Heavy-chain and light-chain mutations at a nucleotidyltransferase domain surface

The target is the polymerase nucleotidyl transferase domain-containing protein from Geobacteraceae, in a sequence that may be one domain of it: MVNNRDDIITFLQSHKDEMSQRFGVVSVGLFGSYARGEAREDSDIDIAIELRPEKKSLSNFIGIRRYLEQQFGPEFREFRGQFT

The starting design is an antibody Fv, with each chain numbered sequentially from its first residue: VH: QVQLVESGPGRVKPSQTLSLTCTVSGDSMTSSGYMWNWIRQPAGKELEWIGRIYVSGFKNYNPSLKSRVTISVDRSKNEFSLTLNSVTAADTAVYFCGRNSYEYPLLYWGQGTLVTVSS VL: AIQMTQSPSTLSASVGDRVTITCRASQDIEDSLAWYQQKPGKAPKLLIYDADTLQSGVPTRFSGSGSGTEFTLTISSLQPDDFASYYCQQDRSKYTFGRGTKVEIK

Modelled complex:
Amino acid sequence: MVNNRDDIITFLQSHKDEMSQRFGVVSVGLFGSYARGEAREDSDIDIAIELRPEKKSLSNFIGIRRYLEQQFGPEFREFRGQFT
Amino acid sequence: QVQLVESGPGRVKPSQTLSLTCTVSGDSMTSSGYMWNWIRQPAGKELEWIGRIYVSGFKNYNPSLKSRVTISVDRSKNEFSLTLNSVTAADTAVYFCGRNSYEYPLLYWGQGTLVTVSS
Amino acid sequence: AIQMTQSPSTLSASVGDRVTITCRASQDIEDSLAWYQQKPGKAPKLLIYDADTLQSGVPTRFSGSGSGTEFTLTISSLQPDDFASYYCQQDRSKYTFGRGTKVEIK
């Protein structure tokens, strides 16, 4: 694998301030097979996202999804458990 | 002004390893918001994105090339590099380095360097 | 990978003509599309990003439109400097380029 669990976590940590400023992200977490250490090359990268209450808008949710998809590629899936 | 310059050998023998360096000037490679890319173009043919690296070491590779590609960054030299293993004539191309950000796709490009794969 | 199908491959035109180049994505890319101009022996130059946003310093005769899977680059009145090759590129994920359109003197 090109990037492992620790690479993804390090990326999320190093970009948290940008995601907070641009989209209002307050927390971001890795889930699924990558978080369990069970990921294969074709595994999804499951990311849970929470925005600050005043930033919970469709445009910000679309913005953070596009931001992460651009970085992680087609393996990226936003985790649905982060509704308003 | 940020400038990118590719360097490396112009000729590589089949089955050997192609290695290129992109030297960055006019800006330092410290921002996490920039991505450092390699792109190639065979003569008279389409552009092909090879991959990119963040200063953190996080990487994205073109799926068709990922088994042969390594991209690395050296912040102390303000450089990033491409290694492509097991080359064939199909790897003959002009190789470009480029920088993108979240806001822009490839806004800044090097001038390109021709790499010919031949005996 | 997201395939980009660009048409036409070659276009003959005269100075002053309205030129239209089309790009289709194999899946929905929203507005994540860029257009580049490339002249022989040079690196590509970014013209348009986010489907319709004109890059700074690019003449206003260039415009982009579309979303989803269908995109168009338009040159409203072709100038001598515009004879070049043009490429679309999706930037939703792991960049892919169209095969290019060469705009030639008629």

Every structure and every binding outcome here is computed, not measured, so each effect is a prediction read from a model.

What happens if heavy-chain Asn60, in CDR-H2, becomes arginine? Asn60Arg is a far poorer predicted binder than the starting design, which therefore remains the template, the best design so far. In the template, the Asn60 side chain hydrogen-bonds to the backbone of target Gln71. The model finds no reliable placement for the mutant, so its own contacts cannot be read. Arginine is much longer and carries a charge, which probably suits this small polar contact poorly.

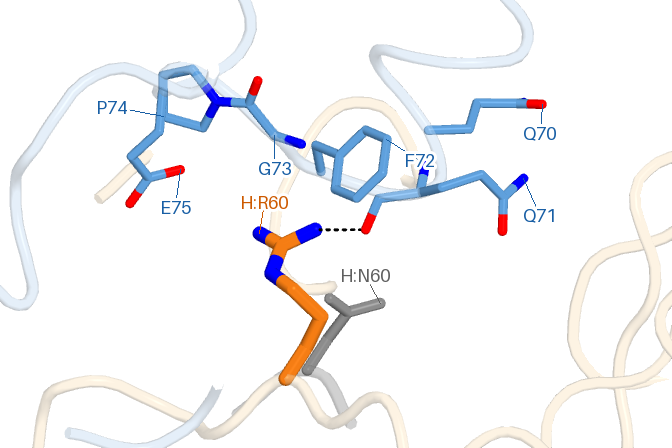
Heavy-chain Asn60Arg near target Gln70, Gln71 and Phe72, with the old side chain in gray, the new one in orange and the target's residues in blue. These views use one predicted model apiece and draw its polar contacts as dashes; the text counts only contacts that most of the models share.

What if two mutations come together, heavy-chain Phe58Tyr in CDR-H2 and light-chain Ser32Thr in CDR-L1? The pair is predicted to be strongly harmful, and the template stays as it is. Phe58 packs against target Asn3, Asp7, Ile8, Phe11 and Phe72, while light-chain Ser32 hydrogen-bonds to target Arg66. The double mutant has no dependable modelled pose. Tyrosine brings a polar hydroxyl to a largely greasy contact, which may be part of the problem, but this mutant cannot say which mutation does the damage.

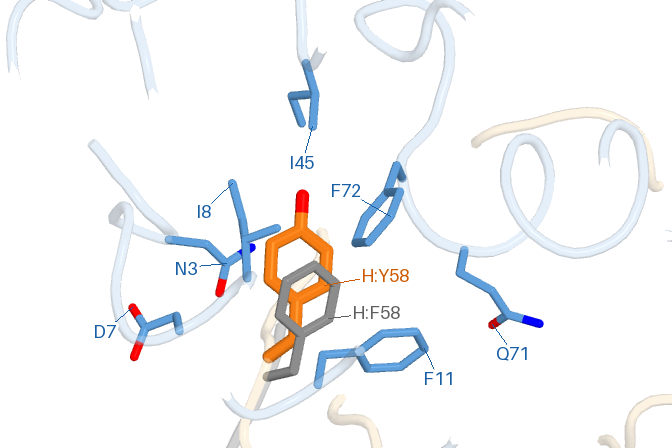
Heavy-chain Phe58Tyr, laid onto the earlier design's pose, near target Asn3, Asp7, Ile8, Phe11 and Phe72.

Heavy-chain Ser32 sits in CDR-H1. How does the design respond to Ser32Tyr? Predicted affinity falls sharply, and the mutation is not kept. In the template, Ser32 packs against target His15, and its backbone hydrogen-bonds to the same residue. No trustworthy pose emerges for the mutant. Because that hydrogen bond comes from the backbone, losing the serine side chain does not in itself remove it. The bulk of the tyrosine ring, in a spot where a small residue sits close to the target, is a likelier cause.

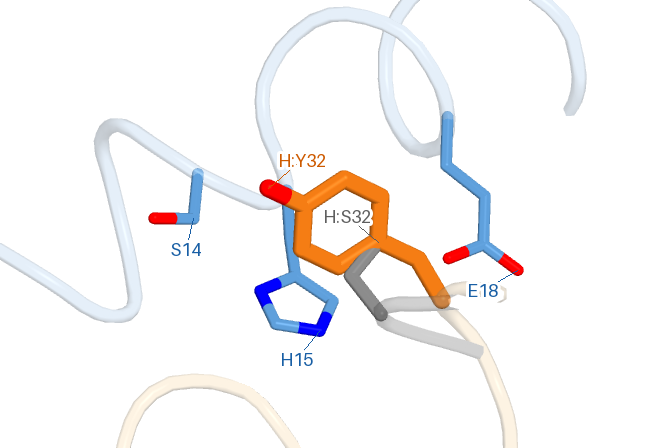
Heavy-chain Ser32Tyr near target Ser14, His15 and Glu18.

Suppose the same position takes proline instead, alongside a change in CDR-H3: heavy-chain Ser32Pro/Tyr104Phe. What then? This mutant is a better predicted binder and becomes the new template. Pro32 now packs against target Ser14 and keeps the backbone hydrogen bond to His15. Position 104 has no steady target contact before or after. Elsewhere on the heavy chain, Met35 gains packing on target Gln71, Tyr54 on His15 and Tyr102 on Gln70. Proline's stiff ring may help hold the loop in a useful shape, though the two mutations arrive together and the gain cannot be divided between them.

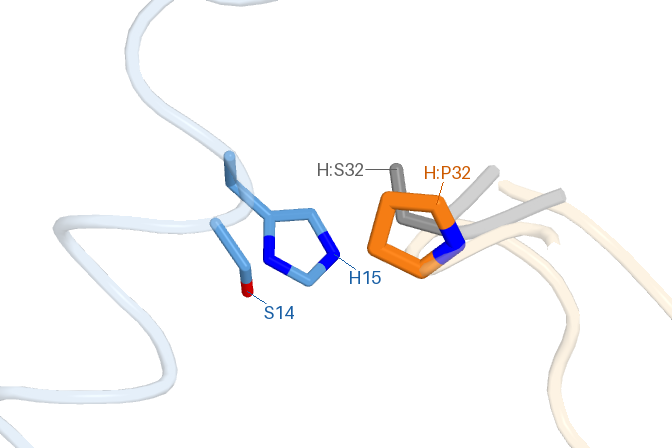
Heavy-chain Ser32Pro near target Ser14 and His15.

Light-chain Arg92, in CDR-L3, is the next position. Is Arg92Phe an acceptable swap? It is computed to be very unfavorable, so the template keeps its arginine. Arg92 forms a salt bridge with target Glu69, although it also lies near the like charge of target Arg65. The mutant has no clear modelled placement. Phenylalanine has no charge with which to answer Glu69, and that loss seems to outweigh any relief from the nearby arginine.

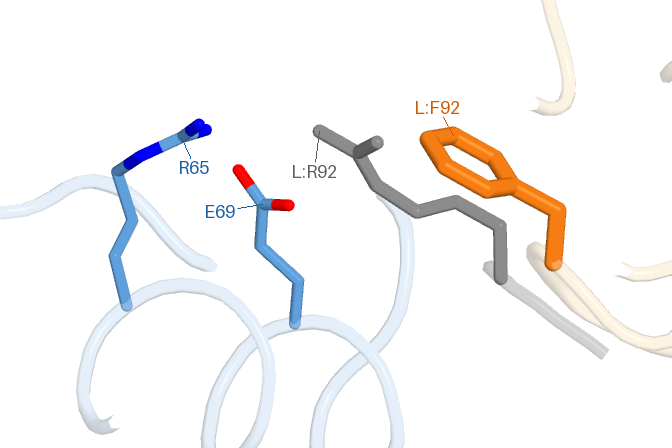
Light-chain Arg92Phe near target Arg65 and Glu69.

What do heavy-chain Tyr102Leu, in CDR-H3, and light-chain Asp31Ser, in CDR-L1, do as a pair? Predicted affinity is far lower, and neither mutation is carried forward. Tyr102 packs against target Arg22, Tyr67 and Gln70, and light-chain Asp31 makes a salt bridge with target Arg66. The model does not settle on a pose for the double mutant. Leucine removes an aromatic ring and serine removes a negative charge. Either loss could matter, and the result does not separate them.

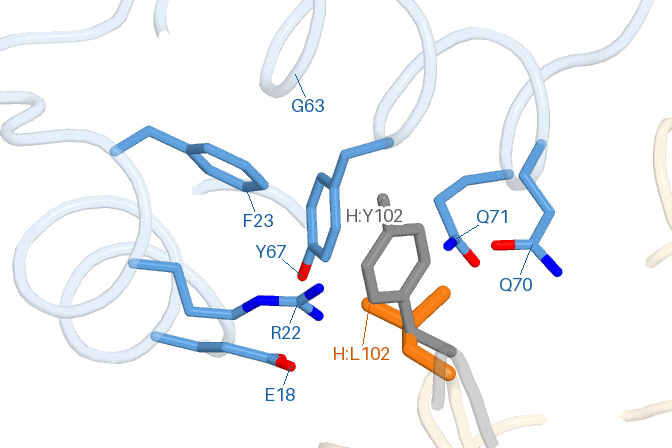
Heavy-chain Tyr102Leu near target Arg22, Tyr67 and Gln70.

With proline now at heavy-chain position 32, can another greasy residue replace it, as in Pro32Leu? The mutant is a poorer predicted binder, by a clear but not extreme margin, and the template is unchanged. Leu32 still packs against target Ser14, and its backbone still hydrogen-bonds to His15. The visible losses are elsewhere: Met35 no longer packs on target Gln71, nor Tyr102 on Gln70. Since the local contacts survive, proline's rigidity, which leucine lacks, may be what counts.

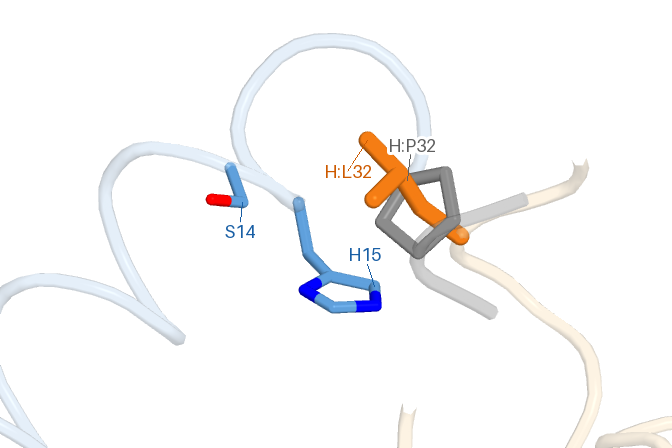
Heavy-chain Pro32Leu near target Ser14 and His15.

Is heavy-chain Phe58 valuable simply because it is greasy? Phe58Ile tests this in CDR-H2. The mutation is predicted to be severely harmful, and phenylalanine stays. The original ring reaches target Asn3, Asp7, Ile8, Phe11 and Phe72, whereas the isoleucine mutant has no pose clear enough to compare. Isoleucine is greasy too, but smaller and without a flat aromatic ring, so it probably fills this site less well.

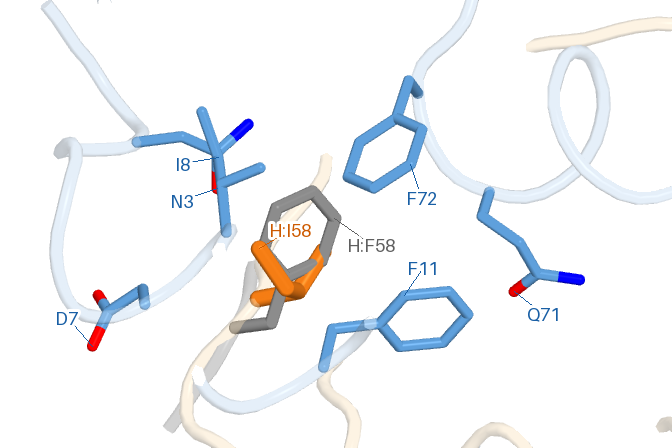
Heavy-chain Phe58Ile near target Asn3, Asp7, Ile8, Phe11 and Phe72.

And if the ring is kept but a hydroxyl is added, with heavy-chain Phe58Tyr now on its own? Again the mutant is a far poorer predicted binder, and the template holds. Phe58 has the same packing partners as before, and the mutant again lacks a reliable modelled position. Here the mutation stands alone, so it is enough by itself to cause a large predicted loss. The added polar group is the only chemical difference, and it appears unwelcome beside Ile8, Phe11 and Phe72.

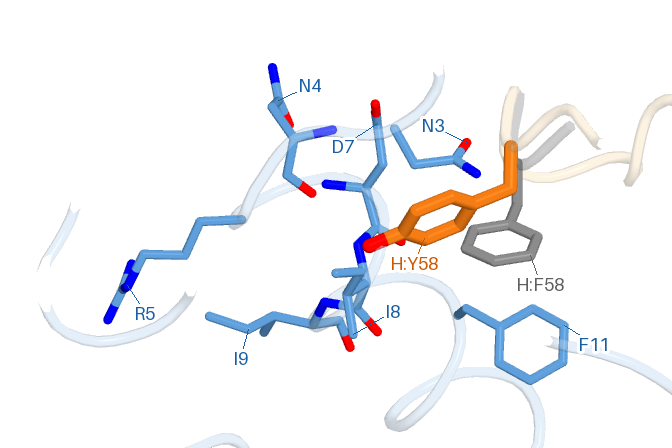
Heavy-chain Phe58Tyr, laid onto the earlier design's pose, near target Asn3, Asp7, Ile8 and Phe11.

Back in CDR-H1, what if heavy-chain position 32 loses its side chain altogether, through Pro32Gly? Predicted affinity drops by a large amount, and proline is retained. Pro32's packing on target Ser14 and its backbone hydrogen bond to His15 both vanish, leaving Gly32 with no steady target contact. Tyr54 also stops packing on His15, and Tyr102 on Gln70. Glycine is the most flexible residue, so the loop may no longer hold the shape that proline supports.

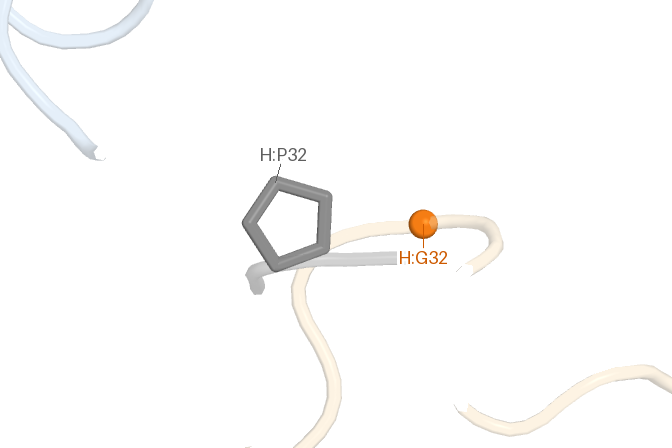
Heavy-chain Pro32Gly, with the old binder laid onto the new pose and no target residue close enough to be drawn.

Heavy-chain Tyr102 returns, this time alone: how does Tyr102Pro fare in CDR-H3? It is computed to be highly unfavorable, and the template keeps tyrosine. Tyr102 packs against target Arg22, Tyr67 and Gln70. With proline, no pose is modelled with any certainty. Proline is compact and has no aromatic ring, so it probably cannot cover the same surface, and its stiffness may also disturb the loop.

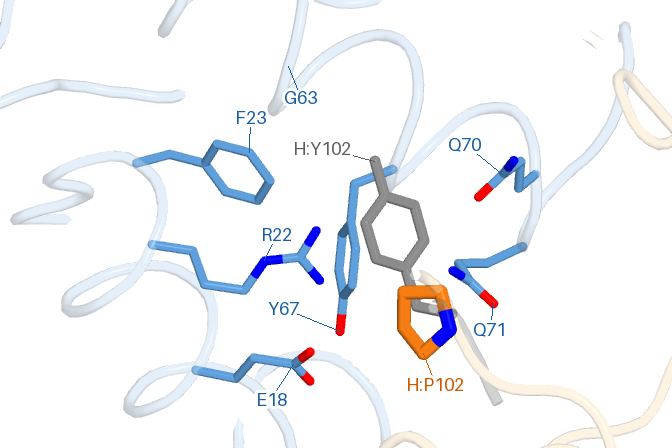
Heavy-chain Tyr102Pro near target Arg22, Tyr67 and Gln70.

Does heavy-chain Lys59, in CDR-H2, need its charge and length? Lys59Val removes both. The result is a far poorer predicted binder, which is set aside. Lys59 packs against target Val2, and its backbone hydrogen-bonds to target Asn3. The valine mutant yields no dependable pose. A backbone bond could in principle survive this mutation, so the contacts explain the size of the loss only in part. The loss of a long, positively charged side chain is the plainest candidate.

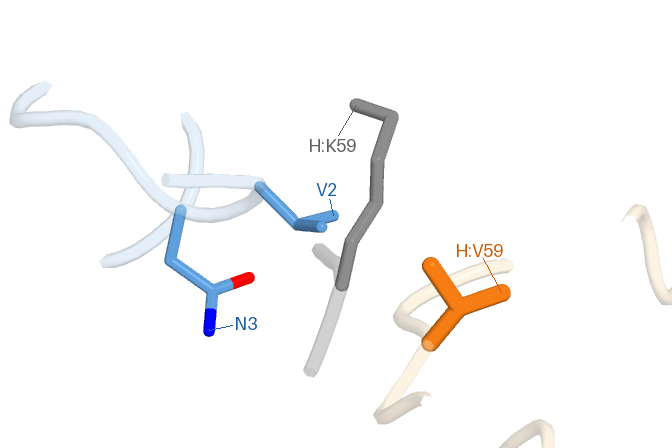
Heavy-chain Lys59Val near target Val2 and Asn3.

What does a greasy residue do at light-chain position 93 in CDR-L3, through Ser93Leu? Predicted affinity rises, and the mutant becomes the template. The contacts do not show why. Ser93 only grazes target Glu69, Gly73 and Pro74, and Leu93 makes just a light contact with Glu69. Meanwhile, heavy-chain Glu103 loses packing on target Arg22, light-chain Glu30 loses its salt bridge with Arg65, and light-chain Arg92 comes near the like charge of Arg66. The gain is best left unexplained.

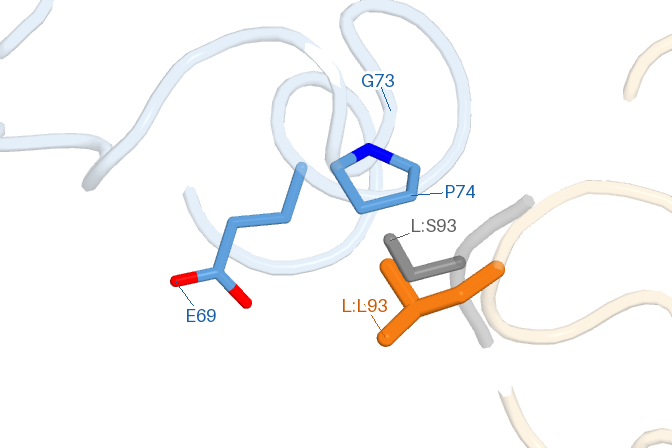
Light-chain Ser93Leu near target Glu69, Gly73 and Pro74.

Next door in CDR-L3, what if light-chain Lys94 gives way to a large aromatic residue, Lys94Trp? This too is computed to be favorable, and the mutation is carried forward. In the template, Lys94 has only a faint contact with target Glu75. Trp94 instead packs against target Phe72, Gly73 and Pro74, while heavy-chain Tyr54 gives up its packing on Gln71. A broad, mostly greasy ring likely suits this patch better than a charged chain with little to hold.

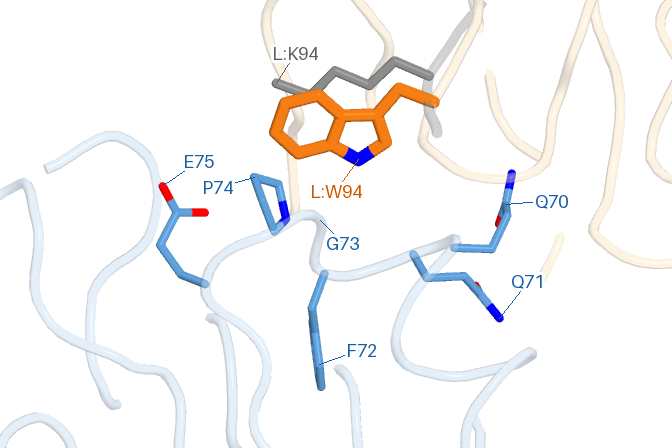
Light-chain Lys94Trp near target Phe72, Gly73, Pro74 and Glu75.

One more greasy option for CDR-H2: can leucine stand in for heavy-chain Phe58, as Phe58Leu? The mutant is a much poorer predicted binder, and the template is kept. Leu58 still packs against target Asn3, Asp7, Phe11 and Phe72, but no longer against Ile8. Lys59 gains a salt bridge with Asp7, while Met35 loses its packing on Gln71 and Tyr54 on His15. Most local contacts remain, so they only partly account for so large a drop; the missing aromatic ring is a reasonable suspect.

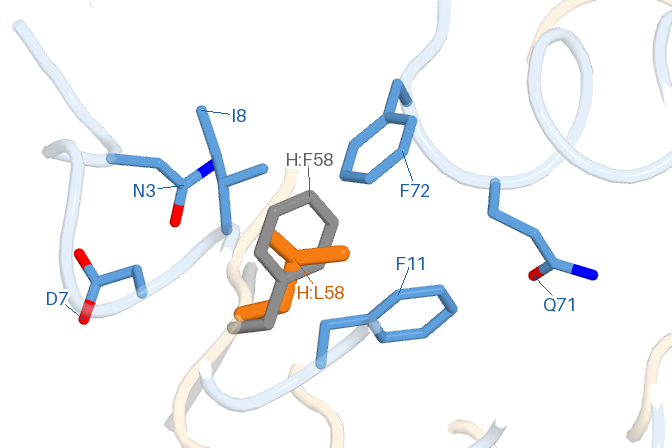
Heavy-chain Phe58Leu near target Asn3, Asp7, Ile8, Phe11 and Phe72.

Finally, if valine cannot replace heavy-chain Lys59, can arginine, through Lys59Arg? The mutation is predicted to be harmless: affinity is about the same, and the template stays. Arg59 keeps the backbone hydrogen bond to target Asn3 but loses the packing on Val2, and light-chain Leu93 loses its packing on Pro74. Arginine is also long and positively charged, which may be why it is tolerated where valine is not.

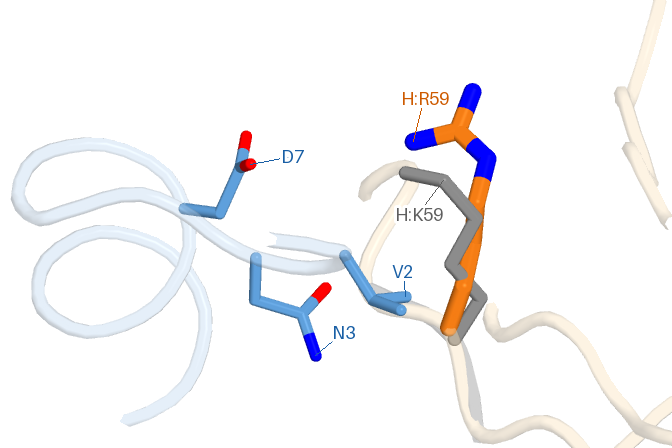
Heavy-chain Lys59Arg near target Val2, Asn3 and Asp7.

The best design overall is thus the template carrying heavy-chain Ser32Pro/Tyr104Phe and light-chain Ser93Leu/Lys94Trp, and it is a far better predicted binder than the starting design: VH: QVQLVESGPGRVKPSQTLSLTCTVSGDSMTSPGYMWNWIRQPAGKELEWIGRIYVSGFKNYNPSLKSRVTISVDRSKNEFSLTLNSVTAADTAVYFCGRNSYEFPLLYWGQGTLVTVSS VL: AIQMTQSPSTLSASVGDRVTITCRASQDIEDSLAWYQQKPGKAPKLLIYDADTLQSGVPTRFSGSGSGTEFTLTISSLQPDDFASYYCQQDRLWYTFGRGTKVEIK

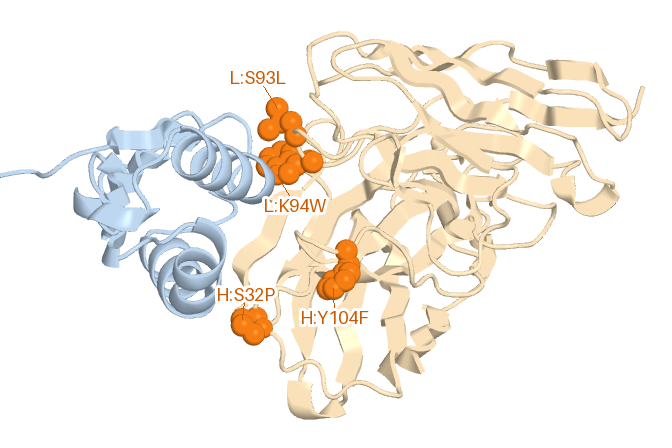
The whole final complex, with the target in pale blue, the binder in pale orange and the side chains that differ from the start as orange spheres.

What, then, does this target want from a binder? The predictions favor a phenylalanine at heavy-chain position 58, set against target Ile8, Phe11 and Phe72. Tyrosine, isoleucine and leucine all cost a great deal there, so neither greasiness nor an aromatic ring is enough alone. Beside it, position 59 favors a long, positive side chain, lysine or arginine, over valine. Position 60 favors asparagine, which bonds to the backbone of Gln71, over arginine.

At heavy-chain position 32, near Ser14 and His15, the predictions favor proline. Leucine and glycine are both worse in its place, and tyrosine fares badly in the starting design. Proline's own gain arrives with Tyr104Phe, so its share remains uncertain. At position 102, tyrosine is favored against Arg22, Tyr67 and Gln70. Proline there is harmful by itself, while leucine is tested only together with a light-chain mutation.

On the light chain, the predictions favor keeping Arg92 opposite Glu69, and placing leucine at 93 and tryptophan at 94, close to Gly73 and Pro74. Acidic residues at light-chain 30 and 31 face the positive Arg66 and look sensible to keep, though neither is tested alone. What to avoid is giving up a charge that has a partner, adding polarity or losing the ring at heavy-chain 58, and loosening or crowding the loop at heavy-chain 32.